A nanobody interface with a DUF3846 domain

The target is a DUF3846 domain-containing protein from Actinomycetota, and the sequence used may represent just one domain of it. Its site combines helices, strands and loops, with hydrophobic side chains lying among acidic residues and exposed backbone.

Target sequence: MKRTLDVMVVPVGREPELKTLESDENGSFLKALQGCVGGLIEPLPWLFGDAPAGYCNEEGALGATFLDANRAVYADKAMEDAGFLSQLDFRTPVREGDLYAIVFGDMVFTGFDPDTGGSRDISPEECERVRERFGGAESIDSGASELLFLARSGRPRR

Starting nanobody: QVQLVESGGGLVQTGGSLRLSCAASGRTSSLIRVGWFRQAPGKEREFVSSINLKTGRTFYANSVKGRFTISRDNAKNTVYLQMNSLKAEDTAVYYCAASTKDSGKQIFVELIDYWGQGTQVTVSS

The predicted pose of the binder on its target:
């Protein structure tokens, strides 16, 4: 049975945007989600705590250039307290505000239904969270800006 | 590649106990998450419990917390679901499911790579 799913895509270089996906014949959204990110999906559980749930291309960083840099992700207090290590070197503990990761390629965000373990339509509140975090010119340029700084200096801005 | 075989289902009275087993065979080293879903006739399949095979972290649906316990025996490539204080609403076919990816959440059906055939649990009063 084909179904639909409302999602928010965060494309490289552009504002977050709503999109409606179609499931396959078995009701699975896997292929549709893969289409959004351009490859096999990798969960981003450190963003938003599944409200909404986020995904990117599992291989998005392979061969990536400045044109593929999407958004910079900075550590929050919870990540500092949990002892997260920077994804830039996998050795340095992050502190609140430190550059944690640069996401390459498009991202997609959905709602998550813990009762079924499946996706649900992204809610208006969840859309606002994505727009607040990843909208606006500073955020849109953040991945490329941080990647350029790394290339010039050999270290993250903070 | 991986096969999941459930066992331990059956008929039990309200208040009773059952232990389900999910035995994995094949290329089991790739598995990261194993969990249980259930489906009663005419109802949508629902999440029951899961365990991360690498960390041991467990997750439970609210309807089974305090009554069900998931555990693993990595040497036997087997995951268990101990079901205590069974109720009529626990009657369902129970399915084992496994994923090679960690979604960061309890379990994500879109990332499930393998399903078992199911085992019937019937709770009678």

Numbering runs sequentially along each chain, without an antibody numbering scheme. Every structure and effect described here is computed, and none has been confirmed by experiment.

The nanobody engages mainly through its third binding loop, CDR3, while its framework residues E44 and F47 meet the target's T116 and D115, respectively. Each variant carries a binder mutation and is compared with the incumbent, the best design up to that point.

The first variant changes I to N at position 107, a CDR3 residue that only grazes the target's F112 and G117. Predicted affinity falls sharply, and no reliable pose emerges. Such light contact hardly explains the loss, though the isoleucine may support the loop's shape in a way that polar asparagine cannot.

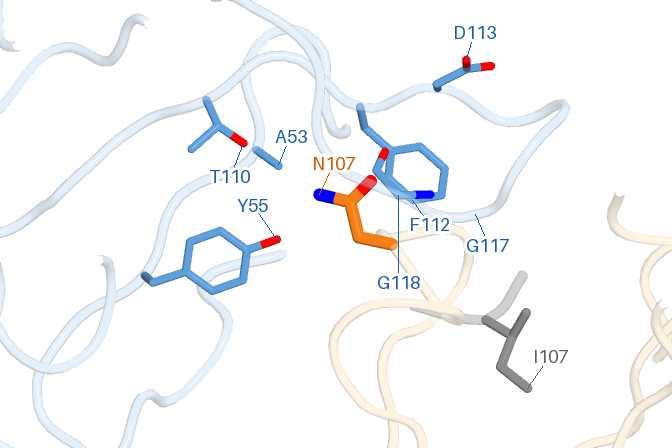
I to N at position 107, overlaid on the earlier pose near target F112 and G117, with the old side chain gray, the new one orange and target residues blue. Each close-up shows one of several predicted models, with close polar atoms joined by dashes; the description keeps to bonds found in a majority of the models.

Further along CDR3, E becomes G at position 110. The glutamate rests against the target's S28 and F29, hydrogen bonding to S28 and to the backbone of F29 and L30. The mutation is predicted to be severely damaging, leaving the complex without a dependable pose. Glycine removes the carboxylate and adds flexibility, either of which could unseat the loop.

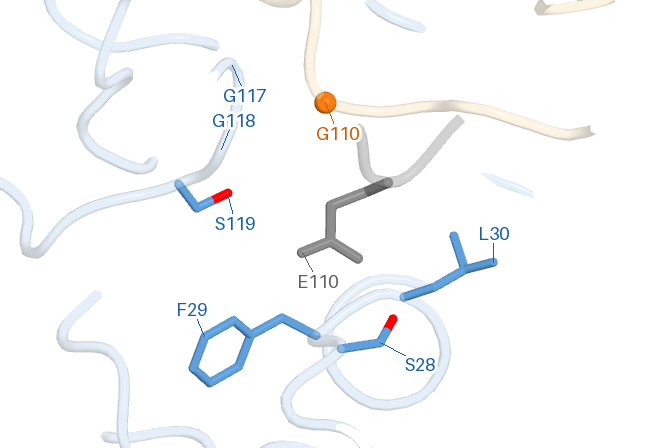
E to G at position 110, overlaid on the earlier pose beside target S28, F29 and L30.

S to Y at position 103 replaces a CDR3 serine that just brushes the target's P43 and P45. By the model, this variant is far less likely to bind, and its placement is uncertain. There may be too little room for a ring here.

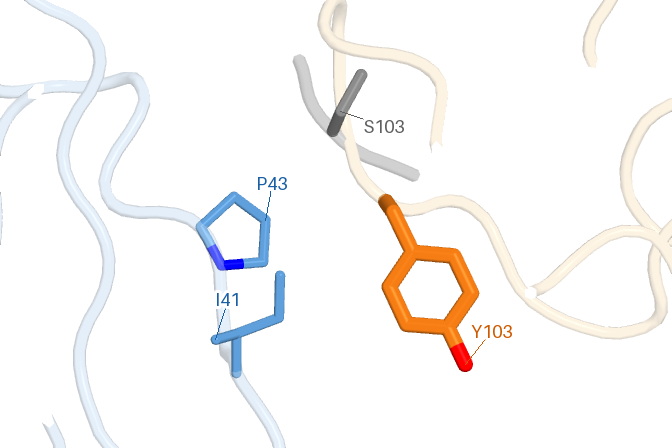
S to Y at position 103, with target I41 and P43.

The binder's L111, also in CDR3, lies against the target's I41 and P43. With L to W at position 111, predicted affinity drops steeply. No convincing pose remains, suggesting that this hydrophobic patch cannot accommodate the broad indole.

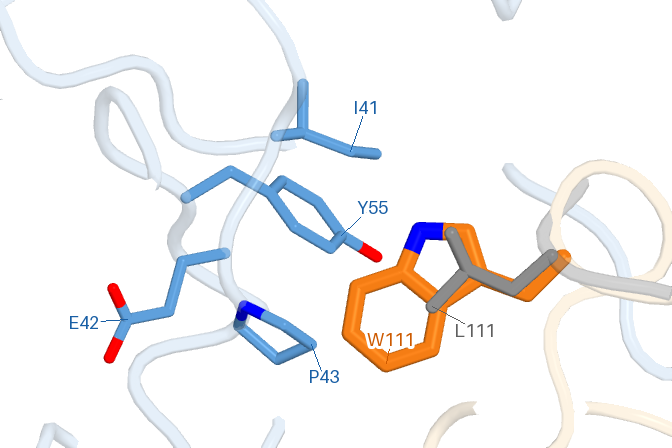
L to W at position 111, overlaid on the earlier pose by target I41, P43 and Y55.

L to F at position 111 offers the same I41 and P43 surface a smaller aromatic group. It is predicted to be highly damaging, again with no settled pose. Both replacements are hydrophobic, so the patch probably selects for leucine's size and branched shape.

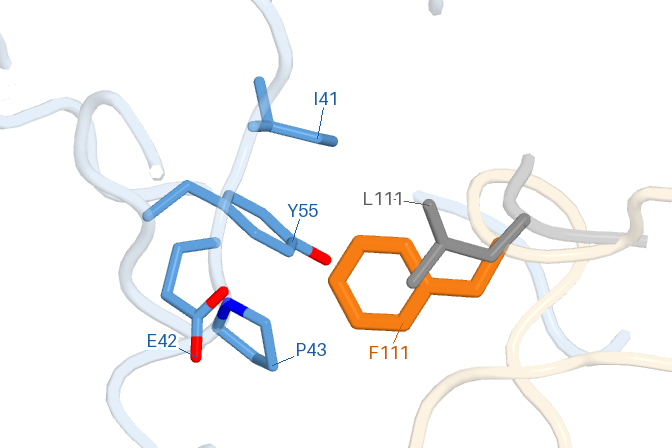
L to F at position 111, with target I41, P43 and Y55.

F to Y at position 108 adds a hydroxyl to a CDR3 ring that sits on the target's Y55, F112 and G118. The mutation is predicted to be strongly advantageous, and the variant becomes the incumbent. The tyrosine keeps Y55 and F112, adds packing against A53 and D50, and hydrogen bonds to D50. A polar tip plausibly suits a spot where an aromatic surface meets an acidic loop.

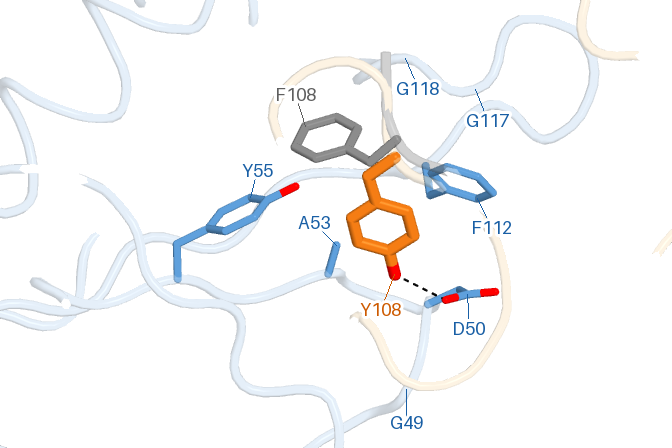
F to Y at position 108, among target D50, A53, Y55 and F112.

S to T at position 103 adds a methyl group to the serine, which now lightly touches the target's P43, P45 and D50. Predicted affinity falls. The threonine packs against P43 and the binder's F47 gains contact with T116, but more contact does not mean a better fit. Together with the tyrosine result, this suggests that the position needs to stay small.

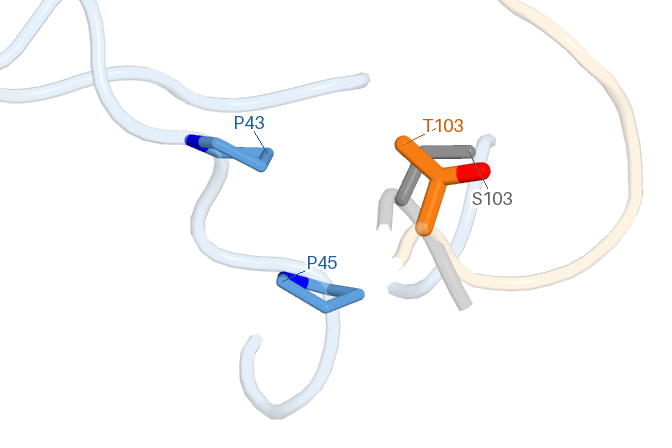
S to T at position 103, with target P43 and P45.

Q to P at position 106 alters a CDR3 residue that leans on the target's F112. The model makes this variant much less likely to bind. Proline holds no lasting contact with the target, probably because it lacks glutamine's reach, and its ring may also distort the loop.

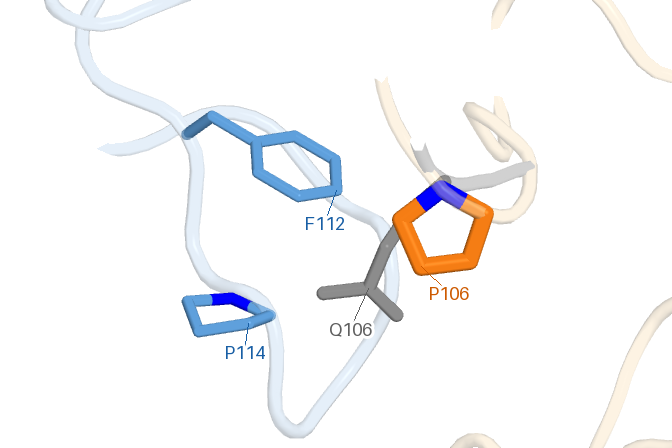
Q to P at position 106, with target F112 and P114.

In the first binding loop, CDR1, R becomes L at position 33, where the arginine has no persistent target contact. Predicted affinity rises, and this variant, which retains Y108, takes over as incumbent. The leucine makes no stable contact either, so it probably acts indirectly, perhaps by changing how CDR3 sits against the nanobody. The binder's K105 regains a salt bridge with D50, and Q106 recovers packing and a hydrogen bond to the backbone of P114, all present in the starting design. Y108 loses its contacts with D50, so that hydrogen bond appears dispensable.

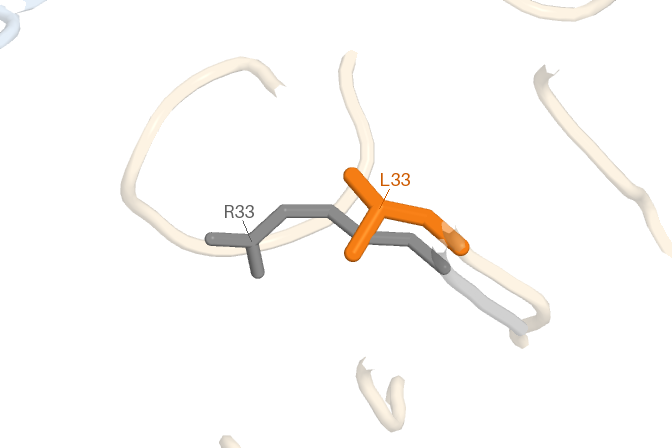
R to L at position 33, with no target residue near enough to draw.

V to P at position 109 changes a CDR3 residue that lies over the target's G117 and G118 and forms a backbone-to-backbone hydrogen bond with G117. The predicted damage is large, and no trustworthy pose is found. Proline has no amide hydrogen and restricts the backbone, so it probably disrupts this pairing.

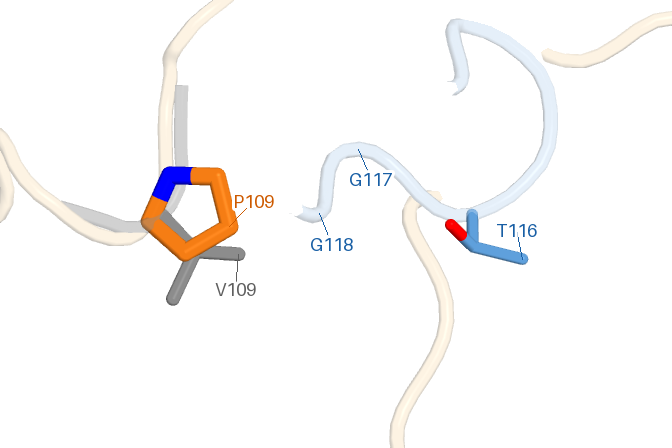
V to P at position 109, with target T116, G117 and G118.

Y to N at position 108 exchanges the ring that covers the target's A53, Y55 and F112 for a short amide. This is predicted to be tolerated, with essentially no change, and the incumbent stays. Asparagine keeps contact with F112 and hydrogen bonds to Y55, which may offset the lost packing. A ring thus seems optional in this background, and polarity may be what tyrosine and asparagine usefully share.

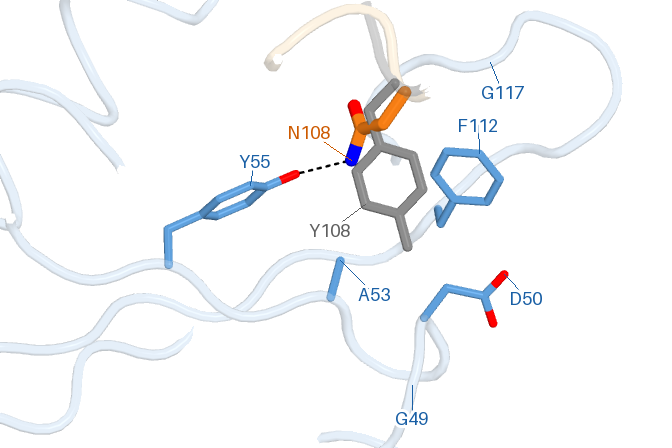
Y to N at position 108, with target A53, Y55 and F112.

D to F at position 102 replaces a CDR3 aspartate in glancing contact with the target's P43 and P45. The variant is less likely to bind, by the model. Phenylalanine touches the same prolines just as faintly, so the contacts leave the decline unexplained.

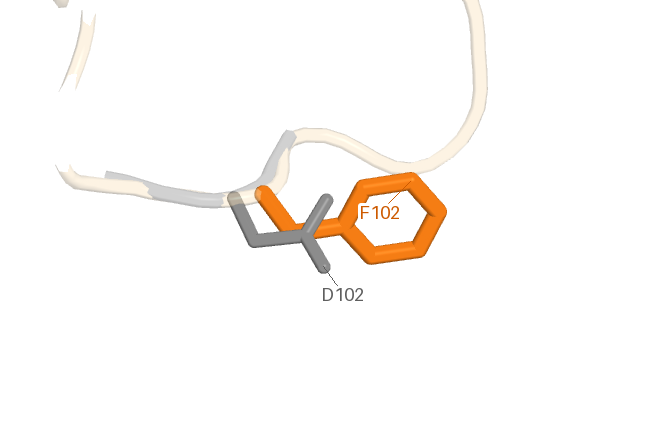
D to F at position 102, with no target residue within drawing range.

V to I at position 109 lengthens the side chain lying over the target's G117 and G118. Predicted affinity holds about level, and valine is kept. Isoleucine preserves the backbone bond and packing with G117, while the binder's E44 trades its contact with T116 for a salt bridge to the target's R3. The intact backbone pairing probably accounts for the tolerance.

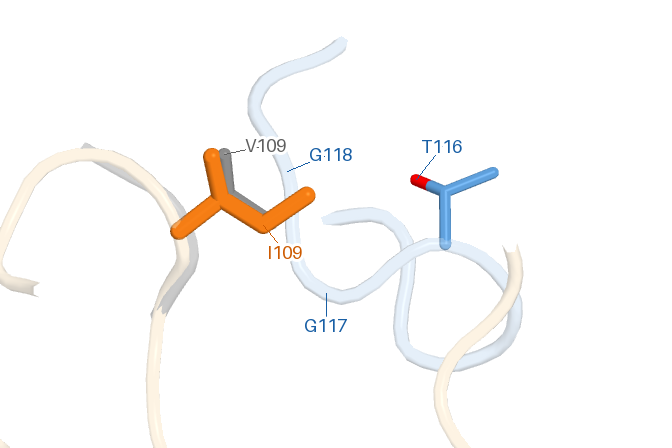
V to I at position 109, with target T116, G117 and G118.

E to D at position 110 shortens a side chain that, in this incumbent, packs against the target's L33 and hydrogen bonds to S119. The mutation is predicted to be very damaging. Aspartate bonds instead to S28 and the backbone of F29. Its neighbors shift too: the binder's V109 loses G118 and L111 loses Y55, although S103 gains P43 and Y108 gains G118 and S119. Since glycine also fares poorly, glutamate's reach seems important, and charge alone is insufficient.

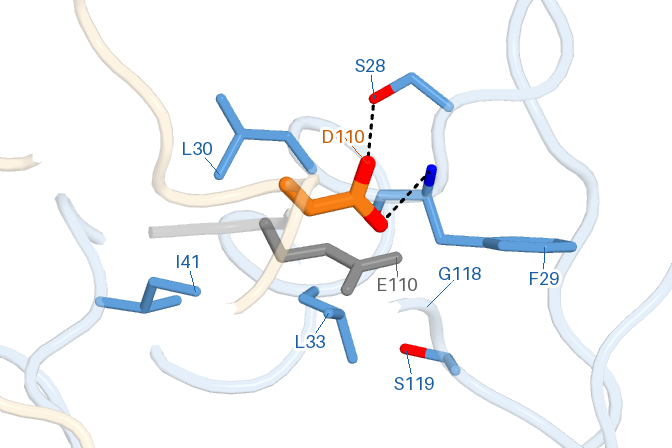
E to D at position 110, with target S28, F29, L33 and S119.

K to Y at position 101 replaces a CDR3 lysine that packs on the target's P43 and forms a salt bridge with E58. Predicted affinity declines. Tyrosine keeps P43 but offers E58 only a neutral hydrogen bond, likely a poorer match for a carboxylate. The binder's K105 and Y108 gain contacts, while V109 loses G118 and E110 loses L33 and S119, so rearrangement may contribute.

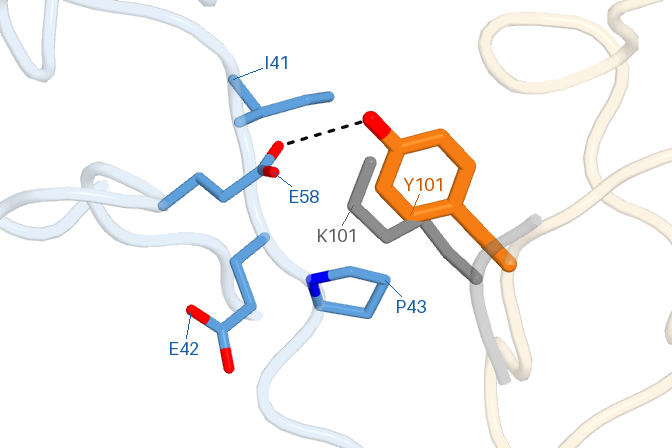
K to Y at position 101, with target P43 and E58.

V to Y at position 109 puts a ring where valine meets the target's G117 and G118. The model predicts that it is tolerated without clear gain, so the incumbent stands. Tyrosine retains the backbone bond to G117 and reaches S28, while the binder's R45 and E110 gain hydrogen bonds to the backbone of T116 and S119, respectively. Backbone pairing again appears to matter more than side-chain size.

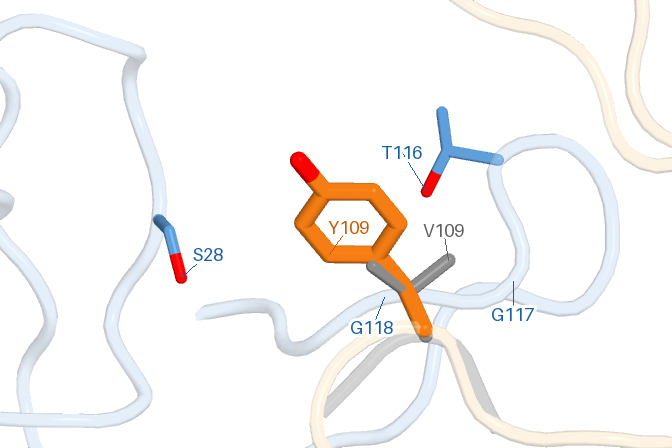
V to Y at position 109, with target S28, G117 and G118.

The best design overall carries F to Y at position 108 and R to L at position 33. Its interface is modelled with confidence, and its predicted affinity is far above that of the start.

Final nanobody: QVQLVESGGGLVQTGGSLRLSCAASGRTSSLILVGWFRQAPGKEREFVSSINLKTGRTFYANSVKGRFTISRDNAKNTVYLQMNSLKAEDTAVYYCAASTKDSGKQIYVELIDYWGQGTQVTVSS

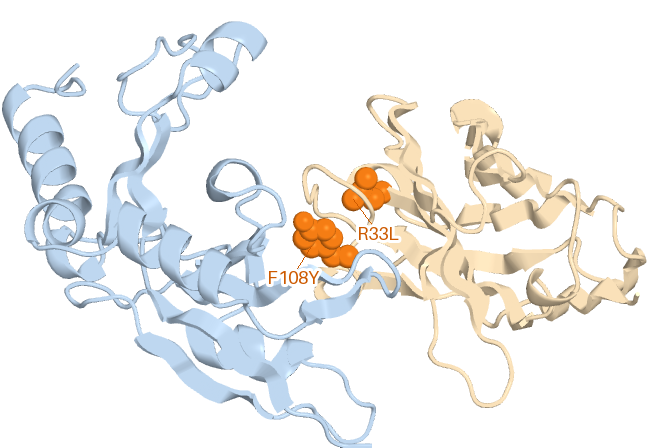
The whole final complex, with the target pale blue, the binder pale orange and side chains that differ from the start as orange spheres.

Against this target, the predictions favor a closely fitted CDR3. They prefer leucine at binder position 111 for the target's I41, P43 and Y55, and full-length glutamate at 110 near L33 and S119. Position 108, beside Y55 and F112, suits a side chain with a polar group, either tyrosine or asparagine. Position 109 needs a backbone able to pair with G117 and accepts valine, isoleucine or tyrosine. Glutamine at 106 reaches F112 and P114, and lysines at 101 and 105 complement E58 and D50, although 105 was never varied.

Residues with little or no target contact also count, as the model favors leucine at binder position 33, aspartate at 102, serine at 103 and isoleucine at 107. It disfavors proline at 106 or 109, aromatic rings at 101, 102 or 111, added bulk at 103, asparagine at 107 and a shortened side chain at 110.